# Questioning a Minibinder for a DUF1844 Protein, One Trial at a Time

The target is a DUF1844 domain-containing protein from Myxococcota: MSIIGSAHVHLGDMPGPDGQSERNIALAQQDIELLALLEEKTKGNLTGDEESLLSRALDELRQRFEEASKGT

The starting binder, a 90-residue minibinder, is: PSYKEVAERLEKATEKLVYQYAEEEGVELSEEIVAELVEEVVESNLSQLKKLGISEQVVADFDEKEAELMAKVGLNIVLMILKAKGIIPN

This is the structural model for those sequences.
């Protein structure tokens, strides 16, 4: 399971590896923080496809985090 | 810092979290089981960097707090998988 997938599981966007929902917003925040840290540390050193994948995943995860944090 | 020094930092941060997890769950883990879990978490984290196209050398720039964050995320992923496999209880 990927770090991006873990974030979506913790946001409630997909079931965990046991097929059960595992919504945990605090853990989602940690997953996103790591991805953001990795994006910052690798600025200018990834291929265009790698950079786009990471940047788009973070944009989506941040939006989902805001929605999930409002208790929707 | 060398790759070995970076790997040891990740291992140290991960080991601390594994013992905290064991204490929180009220279980006692042998040193061998701890070492195996730590190795699995570190390997999982480094594999994830590779999948993202990120050099393992990026961890050389982590401070202690950043290494701990990576260890936390990695441990939670591995624990989810082990729970799904029935190796540890939910």
């Amino acid at each position: 399971m990927s770090i991006i997938g873990s974030a979506h599981v913790h946001l409630g966007d997909m079931p965990g590896p046991d097929g059960q929902s595992e919504r945990n917003i605090a853990l989602a925040q940690q997953d996103i923080e790591l991805l953001a840290l990795l994006e910052e540390k690798t600025k200018g050193n990834l291929t265009g496809d790698e950079e786009s994948l990471l940047s788009r995943a973070l944009d989506e995860l941040r939006q989902r985090f805001e929605e999930a944090s409002k208790g929707t | 810092p060398s790759y070995k020094e970076v790997a040891e930092r990740l291992e140290k941060a991960t080991e601390k979290l594994v013992y905290q997890y064991a204490e929180e769950e009220g279980v006692e883990l042998s040193e061998e089981i701890v070492a195996e879990l730590v190795e699995e978490v570190v390997e999982s984290n480094l594999s994830q960097l590779k999948k993202l196209g990120i050099s393992e050398q990026v961890v050389a720039d982590f401070d202690e707090k950043e290494a701990e964050l990576m260890a936390k995320v990695g441990l939670n992923i591995v624990l989810m998988i082990l729970k799904a496999k029935g190796i540890i209880p939910n």

Where does the binder sit? Mostly on target helices. L27, Q30, E33, L34, L37, L38, K41 and T42 line one long helix, and I3, S6 and H10 belong to another near the start of the chain. Loop residues M1, S2, P17, D18 and E22 border the site. The surface is thus a leucine-rich strip edged with polar and charged groups. The binder covers it with helix 2, helix 3, the loops beside them and the long helix 4.

Every structure and every binding effect below is a prediction from computed models, not a measurement. Each trial modifies the reference, the best design so far, which changes only when a trial comes out ahead.

## 1. L49V with L52A

What happens when two helix 2 leucines of the binder are trimmed? L49 packs against target L38, while L52 makes only loose contacts, among them I4, L38 and L53.

The modelled interface deteriorates badly, and the starting design remains the reference. Neither V49 nor A52 keeps a steady target contact, the pose shifts, and hydrogen bonds from Q48 and D61 vanish. Lost hydrophobic bulk probably loosens this edge, though the pair cannot be separated.

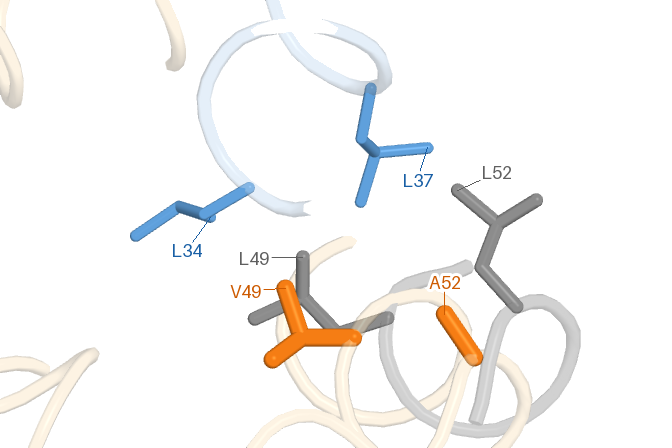
Close-up of L49V and L52A, with the old side chains gray, the new ones orange and target residues L34 and L37 blue. The close-ups each come from a single predicted structure, whose polar contacts are dashed; some don't hold up in repeat predictions, and the text doesn't count them.

## 2. M70P with N76Q

Can helix 4 of the binder take a proline at 70 and a longer amide at 76? M70 rests on target L34, and N76 on L27.

Computed binding goes down sharply; the reference stands. The model offers no trustworthy placement, so the new contacts cannot be read. Proline is a poor fit inside a helix, which makes M70P the likelier culprit, but this trial does not isolate it.

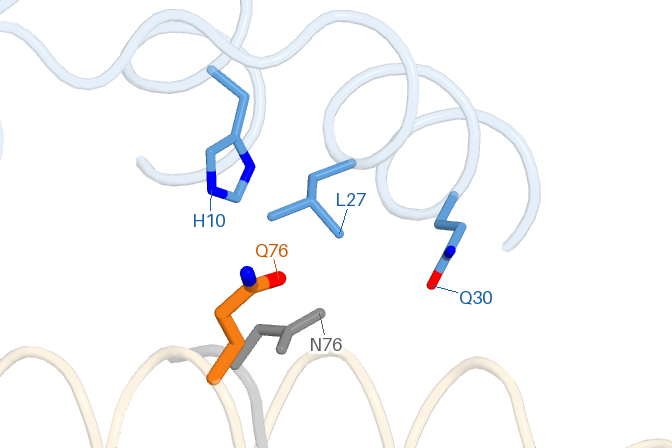
Close-up of N76Q, with target residues H10, L27 and Q30.

## 3. I54R with K72H

Would a positive charge serve at binder loop residue 54, alongside a histidine at helix 4 residue 72? I54 packs on target L38 and T42; K72 only brushes Q30.

The calculation strongly disfavors the pair, so neither substitution is kept. Again the predicted pose is unreliable. A plausible reason is that arginine puts charge where a greasy side chain met L38, with the like-charged K41 nearby.

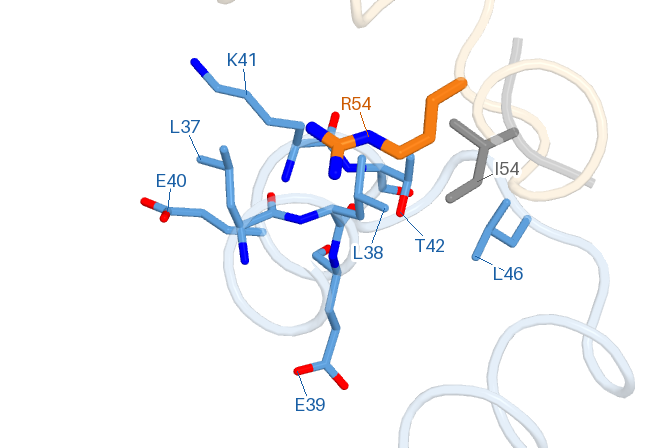
Close-up of I54R, with target residues including L38, K41, T42 and L46.

## 4. L52M with K83R

What if L52 of the binder becomes methionine, while K83 on helix 4 becomes arginine? L52 has only loose contacts with the target, and K83 has no steady one.

This pair comes out ahead in the prediction, and both substitutions enter the reference. M52 now packs on target L54, whereas R83 still holds nothing steadily and Q48 loses its hydrogen bond to the M1 backbone. Methionine's long, flexible, nonpolar chain may suit this spot better, though the gain belongs to the pair.

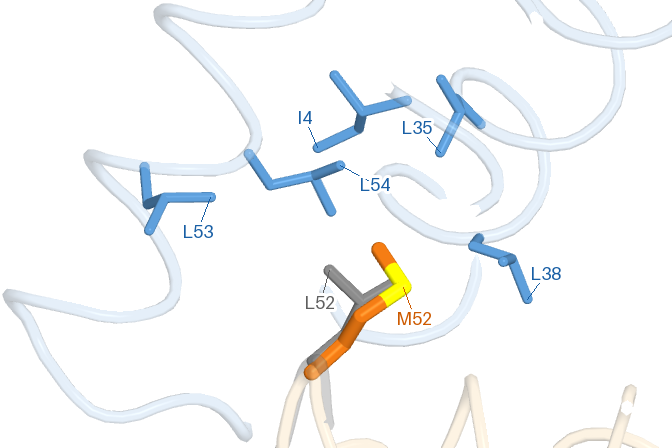
Close-up of L52M, with target residues I4, L35, L38, L53 and L54.

## 5. V73I with A84S

Is there room on helix 4 for a larger aliphatic at 73 and a small hydroxyl at 84? Binder V73 packs on target I3, Q30, D31 and L34; A84 sits against P17 and D18.

Predicted affinity is lower, and the reference holds. I73 loses I3 but keeps its other partners, while S84 keeps both of its own. Nearby, N76 trades its packing on L27 for a hydrogen bond to H10. The extra bulk at 73 may disturb a close fit, but the contacts do not settle it.

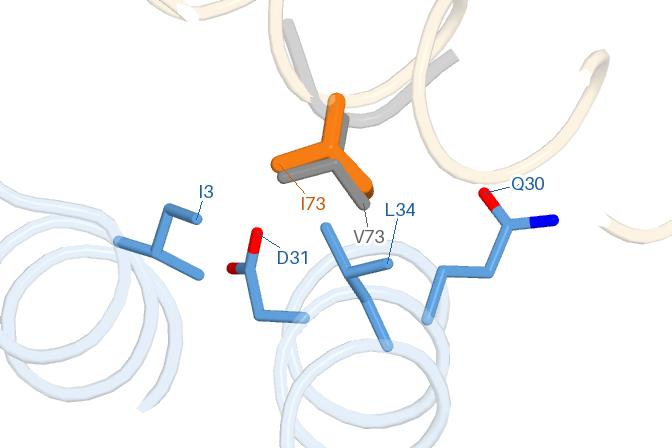
Close-up of V73I, with target residues I3, Q30, D31 and L34.

## 6. L69A with I77T

How much do two helix 4 hydrophobics matter? Binder L69 packs on target Q30, E33 and L34, and I77 on M1, I3 and S6. Here one shrinks to alanine and the other becomes threonine.

The modelled interface deteriorates, leaving the reference in place. A69 reaches nothing steadily, and T77 retains only light touches on M1 and S6. Less nonpolar surface at two points is a reasonable explanation for the combined loss.

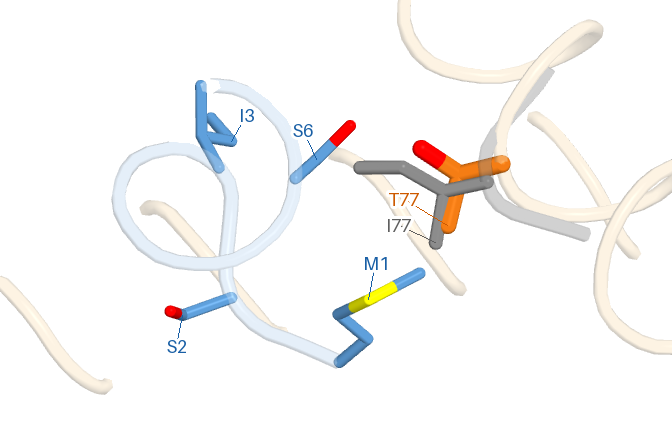
Close-up of I77T, with target residues M1, S2, I3 and S6.

## 7. Q48N with M70F

Does a shorter amide at 48, paired with an aromatic ring at 70, alter the picture? Binder Q48 packs on target S2 and I3, and M70 on L34.

Computed binding is essentially unchanged, so the reference is retained. N48 gains a hydrogen bond to the M1 backbone and still packs on I3, while F70 still covers L34. Both replacements preserve the character of the original, polar at 48 and nonpolar at 70, which fits the flat result.

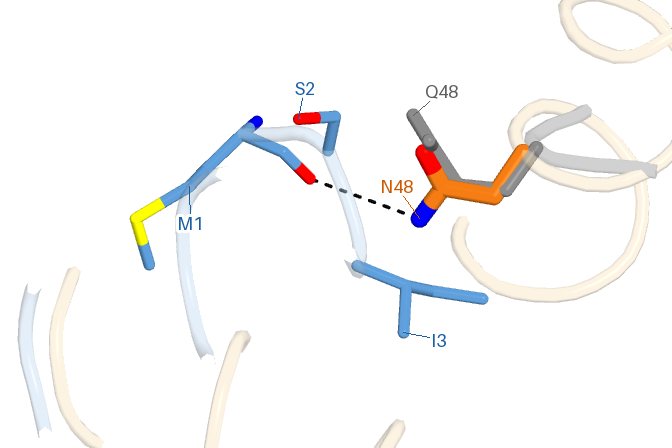
Close-up of Q48N, with target residues M1, S2 and I3.

## 8. F62M with L69Y

Can the binder swap its ring at loop residue 62 for methionine and place one at 69 instead? F62 packs on target L37 and K41; L69 packs on Q30, E33 and L34.

The prediction puts this pair far behind, and it is dropped. M62 keeps K41 but loses L37. Y69 keeps all its partners and even adds a hydrogen bond to E33. The reduced cover at 62 may therefore matter more than anything visible at 69, though the two arrive together.

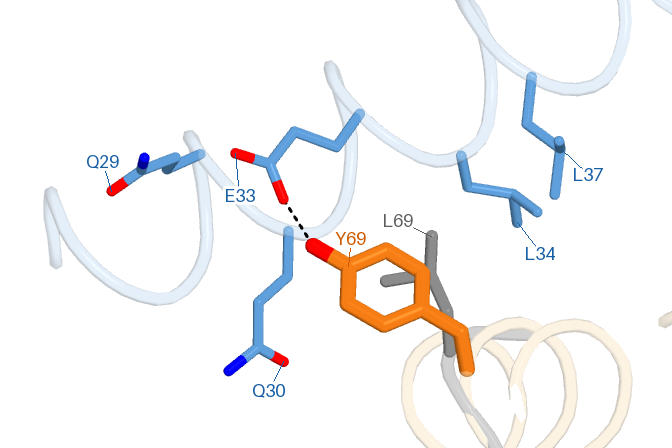
Close-up of L69Y, with target residues Q29, Q30, E33, L34 and L37.

## 9. E66K with K72A

What if the charge at binder residue 66 is reversed while K72 is cut to alanine? E66 packs on target L37 and forms a salt bridge with K41; K72 grazes Q30.

Predicted affinity is much lower, and the reference survives. No dependable pose emerges. Lysine at 66 would face K41 with the same charge, turning attraction into repulsion, a likely main cause even though K72A is also present.

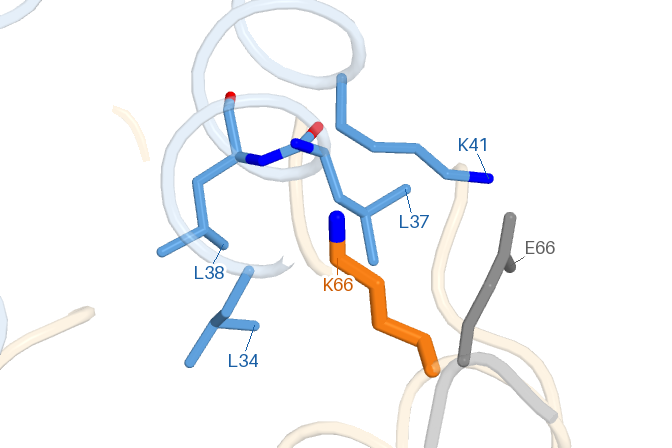
Close-up of E66K, with target residues L34, L37, L38 and K41.

## 10. L69E with M70L

Could an acid stand in for L69 if M70 becomes leucine? In the binder, L69 packs on target Q30, E33 and L34, and M70 on L34.

The calculation finds no real difference, so the reference stays. E69 only skims E33, L34 and L37, while L70 keeps L34. V58 picks up T42, but M52 loses L54 and D61 its backbone hydrogen bond to K41. Why the losses cost so little is not evident from the contacts; leucine at 70 at least keeps the nonpolar match.

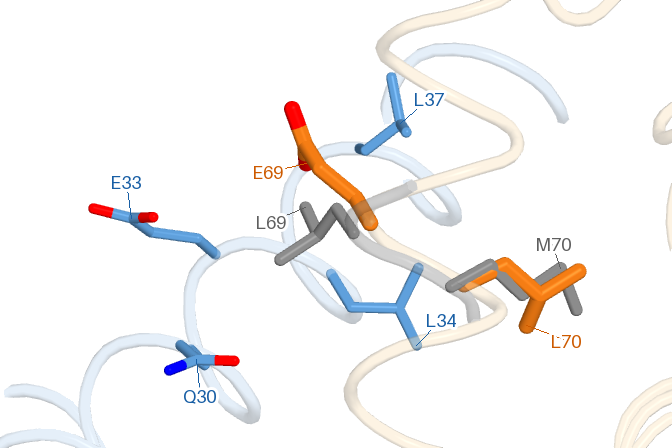
Close-up of L69E and M70L, with target residues Q30, E33, L34 and L37.

## 11. M52A with V73I

Is the methionine at binder residue 52 dispensable when V73 is enlarged to isoleucine? M52 packs on target L54, and V73 on I3, Q30, D31 and L34.

Computed binding falls steeply; neither substitution is adopted. The modelled pose cannot be trusted, so individual contacts say little. Alanine removes most of the nonpolar reach toward L54, a probable contributor, with V73I a possible second.

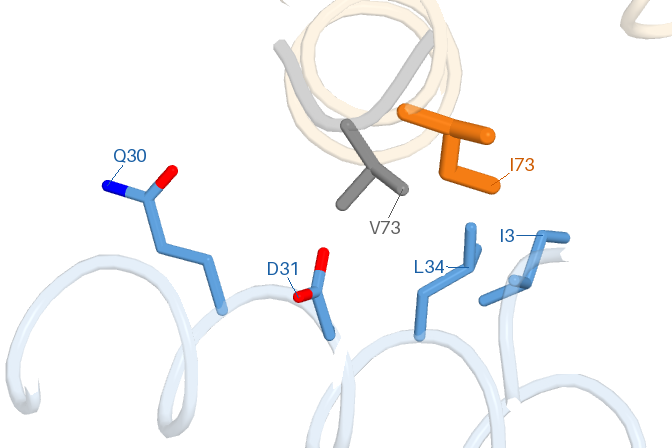
Close-up of V73I, with target residues I3, Q30, D31 and L34.

## 12. Q48L with I54H

What follows from making binder residue 48 greasy and residue 54 polar? Q48 packs on target S2 and I3, and I54 on L38 and T42.

The modelled interface deteriorates severely, and the reference remains. L48 keeps I3 alone. H54 merely touches N45 of the target, and L49, M52 and V58 all lose their packing. A polar ring seems a poor replacement for isoleucine beside L38, although Q48L may share the blame.

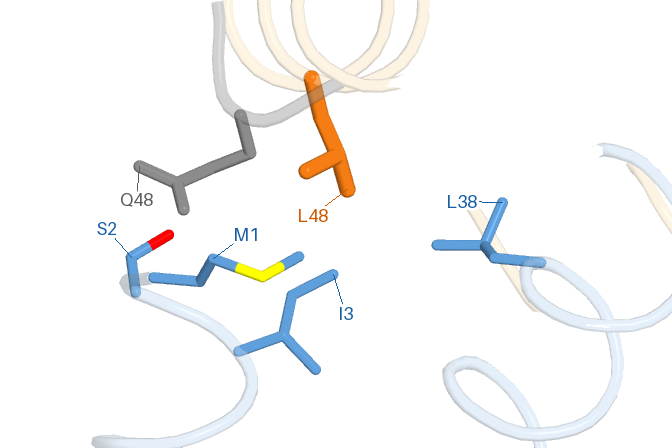
Close-up of Q48L, with target residues M1, S2, I3 and L38.

## 13. Q48I with M80L

Does a branched aliphatic work at 48 when M80, on helix 4, becomes leucine? Binder Q48 packs on target S2 and I3; M80 packs on M1 and P17.

The pair comes out behind in the prediction, and the reference is kept. I48 holds I3 but not S2. L80 keeps its partners and adds E22, while M52 moves from L54 to L38 and I77 loses M1. Swapping a polar amide for a nonpolar chain at 48 may hurt, since L80 itself looks well placed.

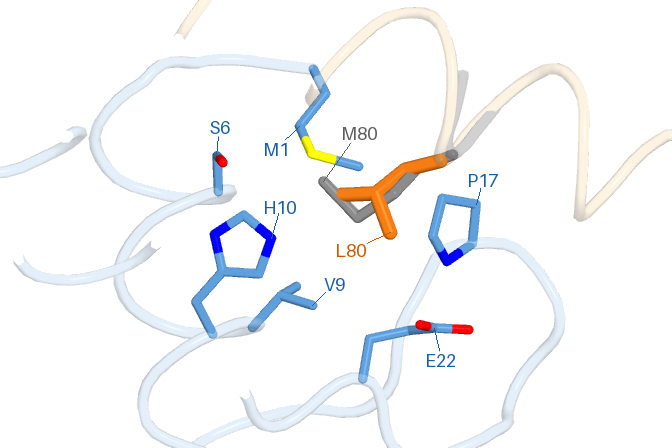
Close-up of M80L, with target residues M1, S6, V9, H10, P17 and E22.

## 14. Q48I with M52I

And if isoleucine occupies both 48 and 52 on helix 2? Binder Q48 contacts target S2 and I3, and M52 packs on L54.

This is strongly disfavored by the calculation, and the reference is untouched. I48 keeps only I3, I52 just grazes E50, and I77 loses M1. Isoleucine is shorter and stiffer than methionine, which may explain the lost grip on L54.

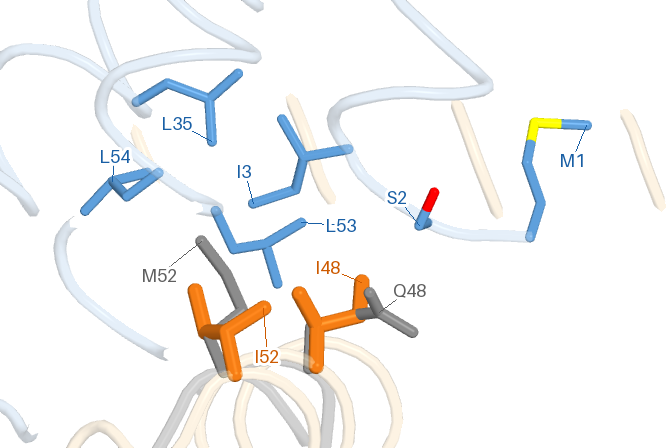
Close-up of Q48I and M52I, with target residues M1, S2, I3, L35, L53 and L54.

## 15. N45Q with D61N

What do two mild polar changes do, one lengthening N45 on helix 2, the other removing the charge of D61 on helix 3? Binder N45 has no steady target contact; D61 makes a backbone hydrogen bond to K41.

Predicted affinity is higher, and both substitutions join the reference. Q45 lightly touches I3, and N61 loses K41. Elsewhere, Q48 gains a hydrogen bond to the I3 backbone, F62 reaches L38 and N76 bonds to Q30, while V73 and I77 lose some packing. The gain seems to come from resettling rather than from the new side chains themselves, and the contacts do not say which one drives it.

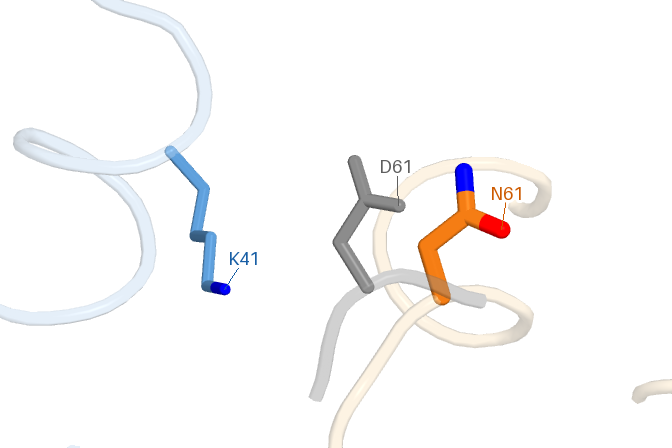
Close-up of D61N, with target residue K41.

## 16. I54L with F62S

Can leucine replace I54 while serine replaces F62? In the binder's loops, I54 packs on target L38 and T42, and F62 on L37, L38 and K41.

Computed binding drops heavily, so the reference persists. L54 keeps both partners, but S62 barely meets K41. Helix 2 gains some contacts, yet N76 loses Q30. Losing the large aromatic surface at 62 is the likelier cause.

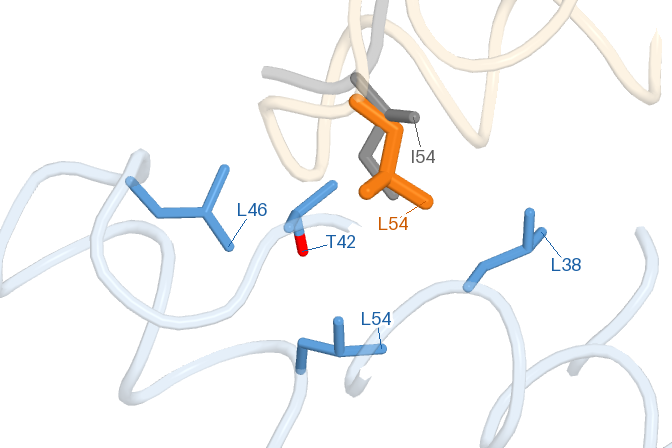
Close-up of I54L, with target residues L38, T42, L46 and L54.

## 17. S44M with G53Y

Do two small binder residues have space to grow? S44 on helix 2 lightly touches target M1 and S2, and G53 in the adjoining loop touches L46 and E50.

The prediction is far worse, and the reference is preserved. No convincing pose appears. Bulky side chains probably crowd places where small ones fit, but which does more harm is unknown.

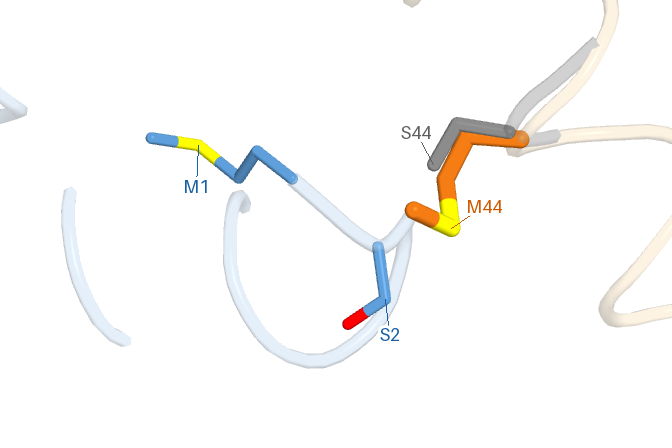
Close-up of S44M, with target residues M1 and S2.

## 18. V58I with K72H

Does one more carbon at binder residue 58 help, with histidine at 72? V58 on helix 3 packs on target K41; K72 on helix 4 only brushes Q30.

The outcome is level with the reference, which is therefore kept. I58 adds T42 to K41, and H72 touches Q30 as lightly as before. A slightly larger nonpolar chain seems tolerated at 58. K72H also looks harmless here, which points suspicion for trial 3 toward I54R.

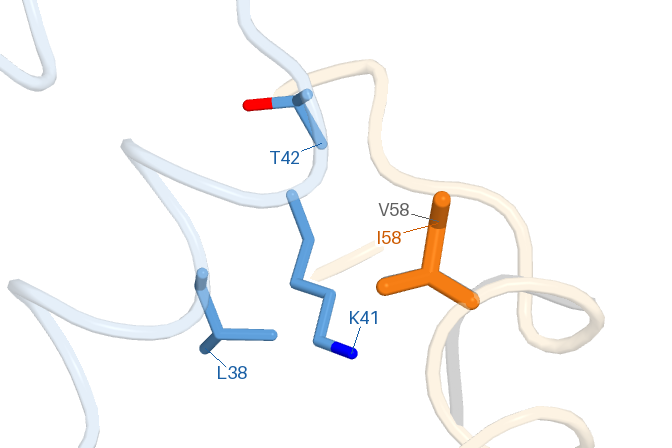
Close-up of V58I, with target residues L38, K41 and T42.

## What does this target want from a binder?

The best design is the one from trial 15, carrying L52M, K83R, N45Q and D61N: PSYKEVAERLEKATEKLVYQYAEEEGVELSEEIVAELVEEVVESQLSQLKKMGISEQVVANFDEKEAELMAKVGLNIVLMILRAKGIIPN

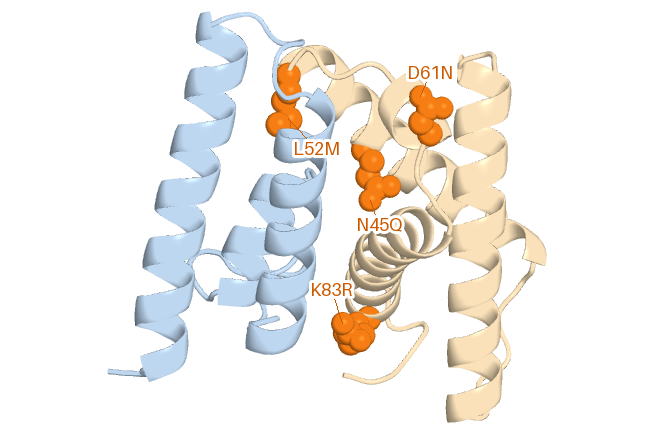
The whole final complex, with the target pale blue, the binder pale orange and side chains that differ from the start as orange spheres.

It is predicted to bind far better than the starting design, with a confidently modelled interface. R83 now forms a salt bridge with target E22.

Which positions carry the interface? The predictions favor nonpolar side chains along the leucine strip: isoleucine at 54, phenylalanine at 62, and methionine at 70, where phenylalanine or leucine also passes. At 52 they favor methionine, with alanine and isoleucine both appearing in poor pairs. Valine at 73 is safer than isoleucine, which appears only in losing pairs.

Where does polarity belong? Glutamate at 66 matches K41, and an amide suits 48, where aliphatics appear only in losing pairs. Position 69 is less clear: leucine packs well, yet glutamate breaks even in its pair.

What is best avoided? The predictions speak against positive charge near K41, proline within helix 4, polar replacements at 54 or 62, and bulk at 44 and 53. Most substitutions were tested in pairs, so these remain leads rather than proofs.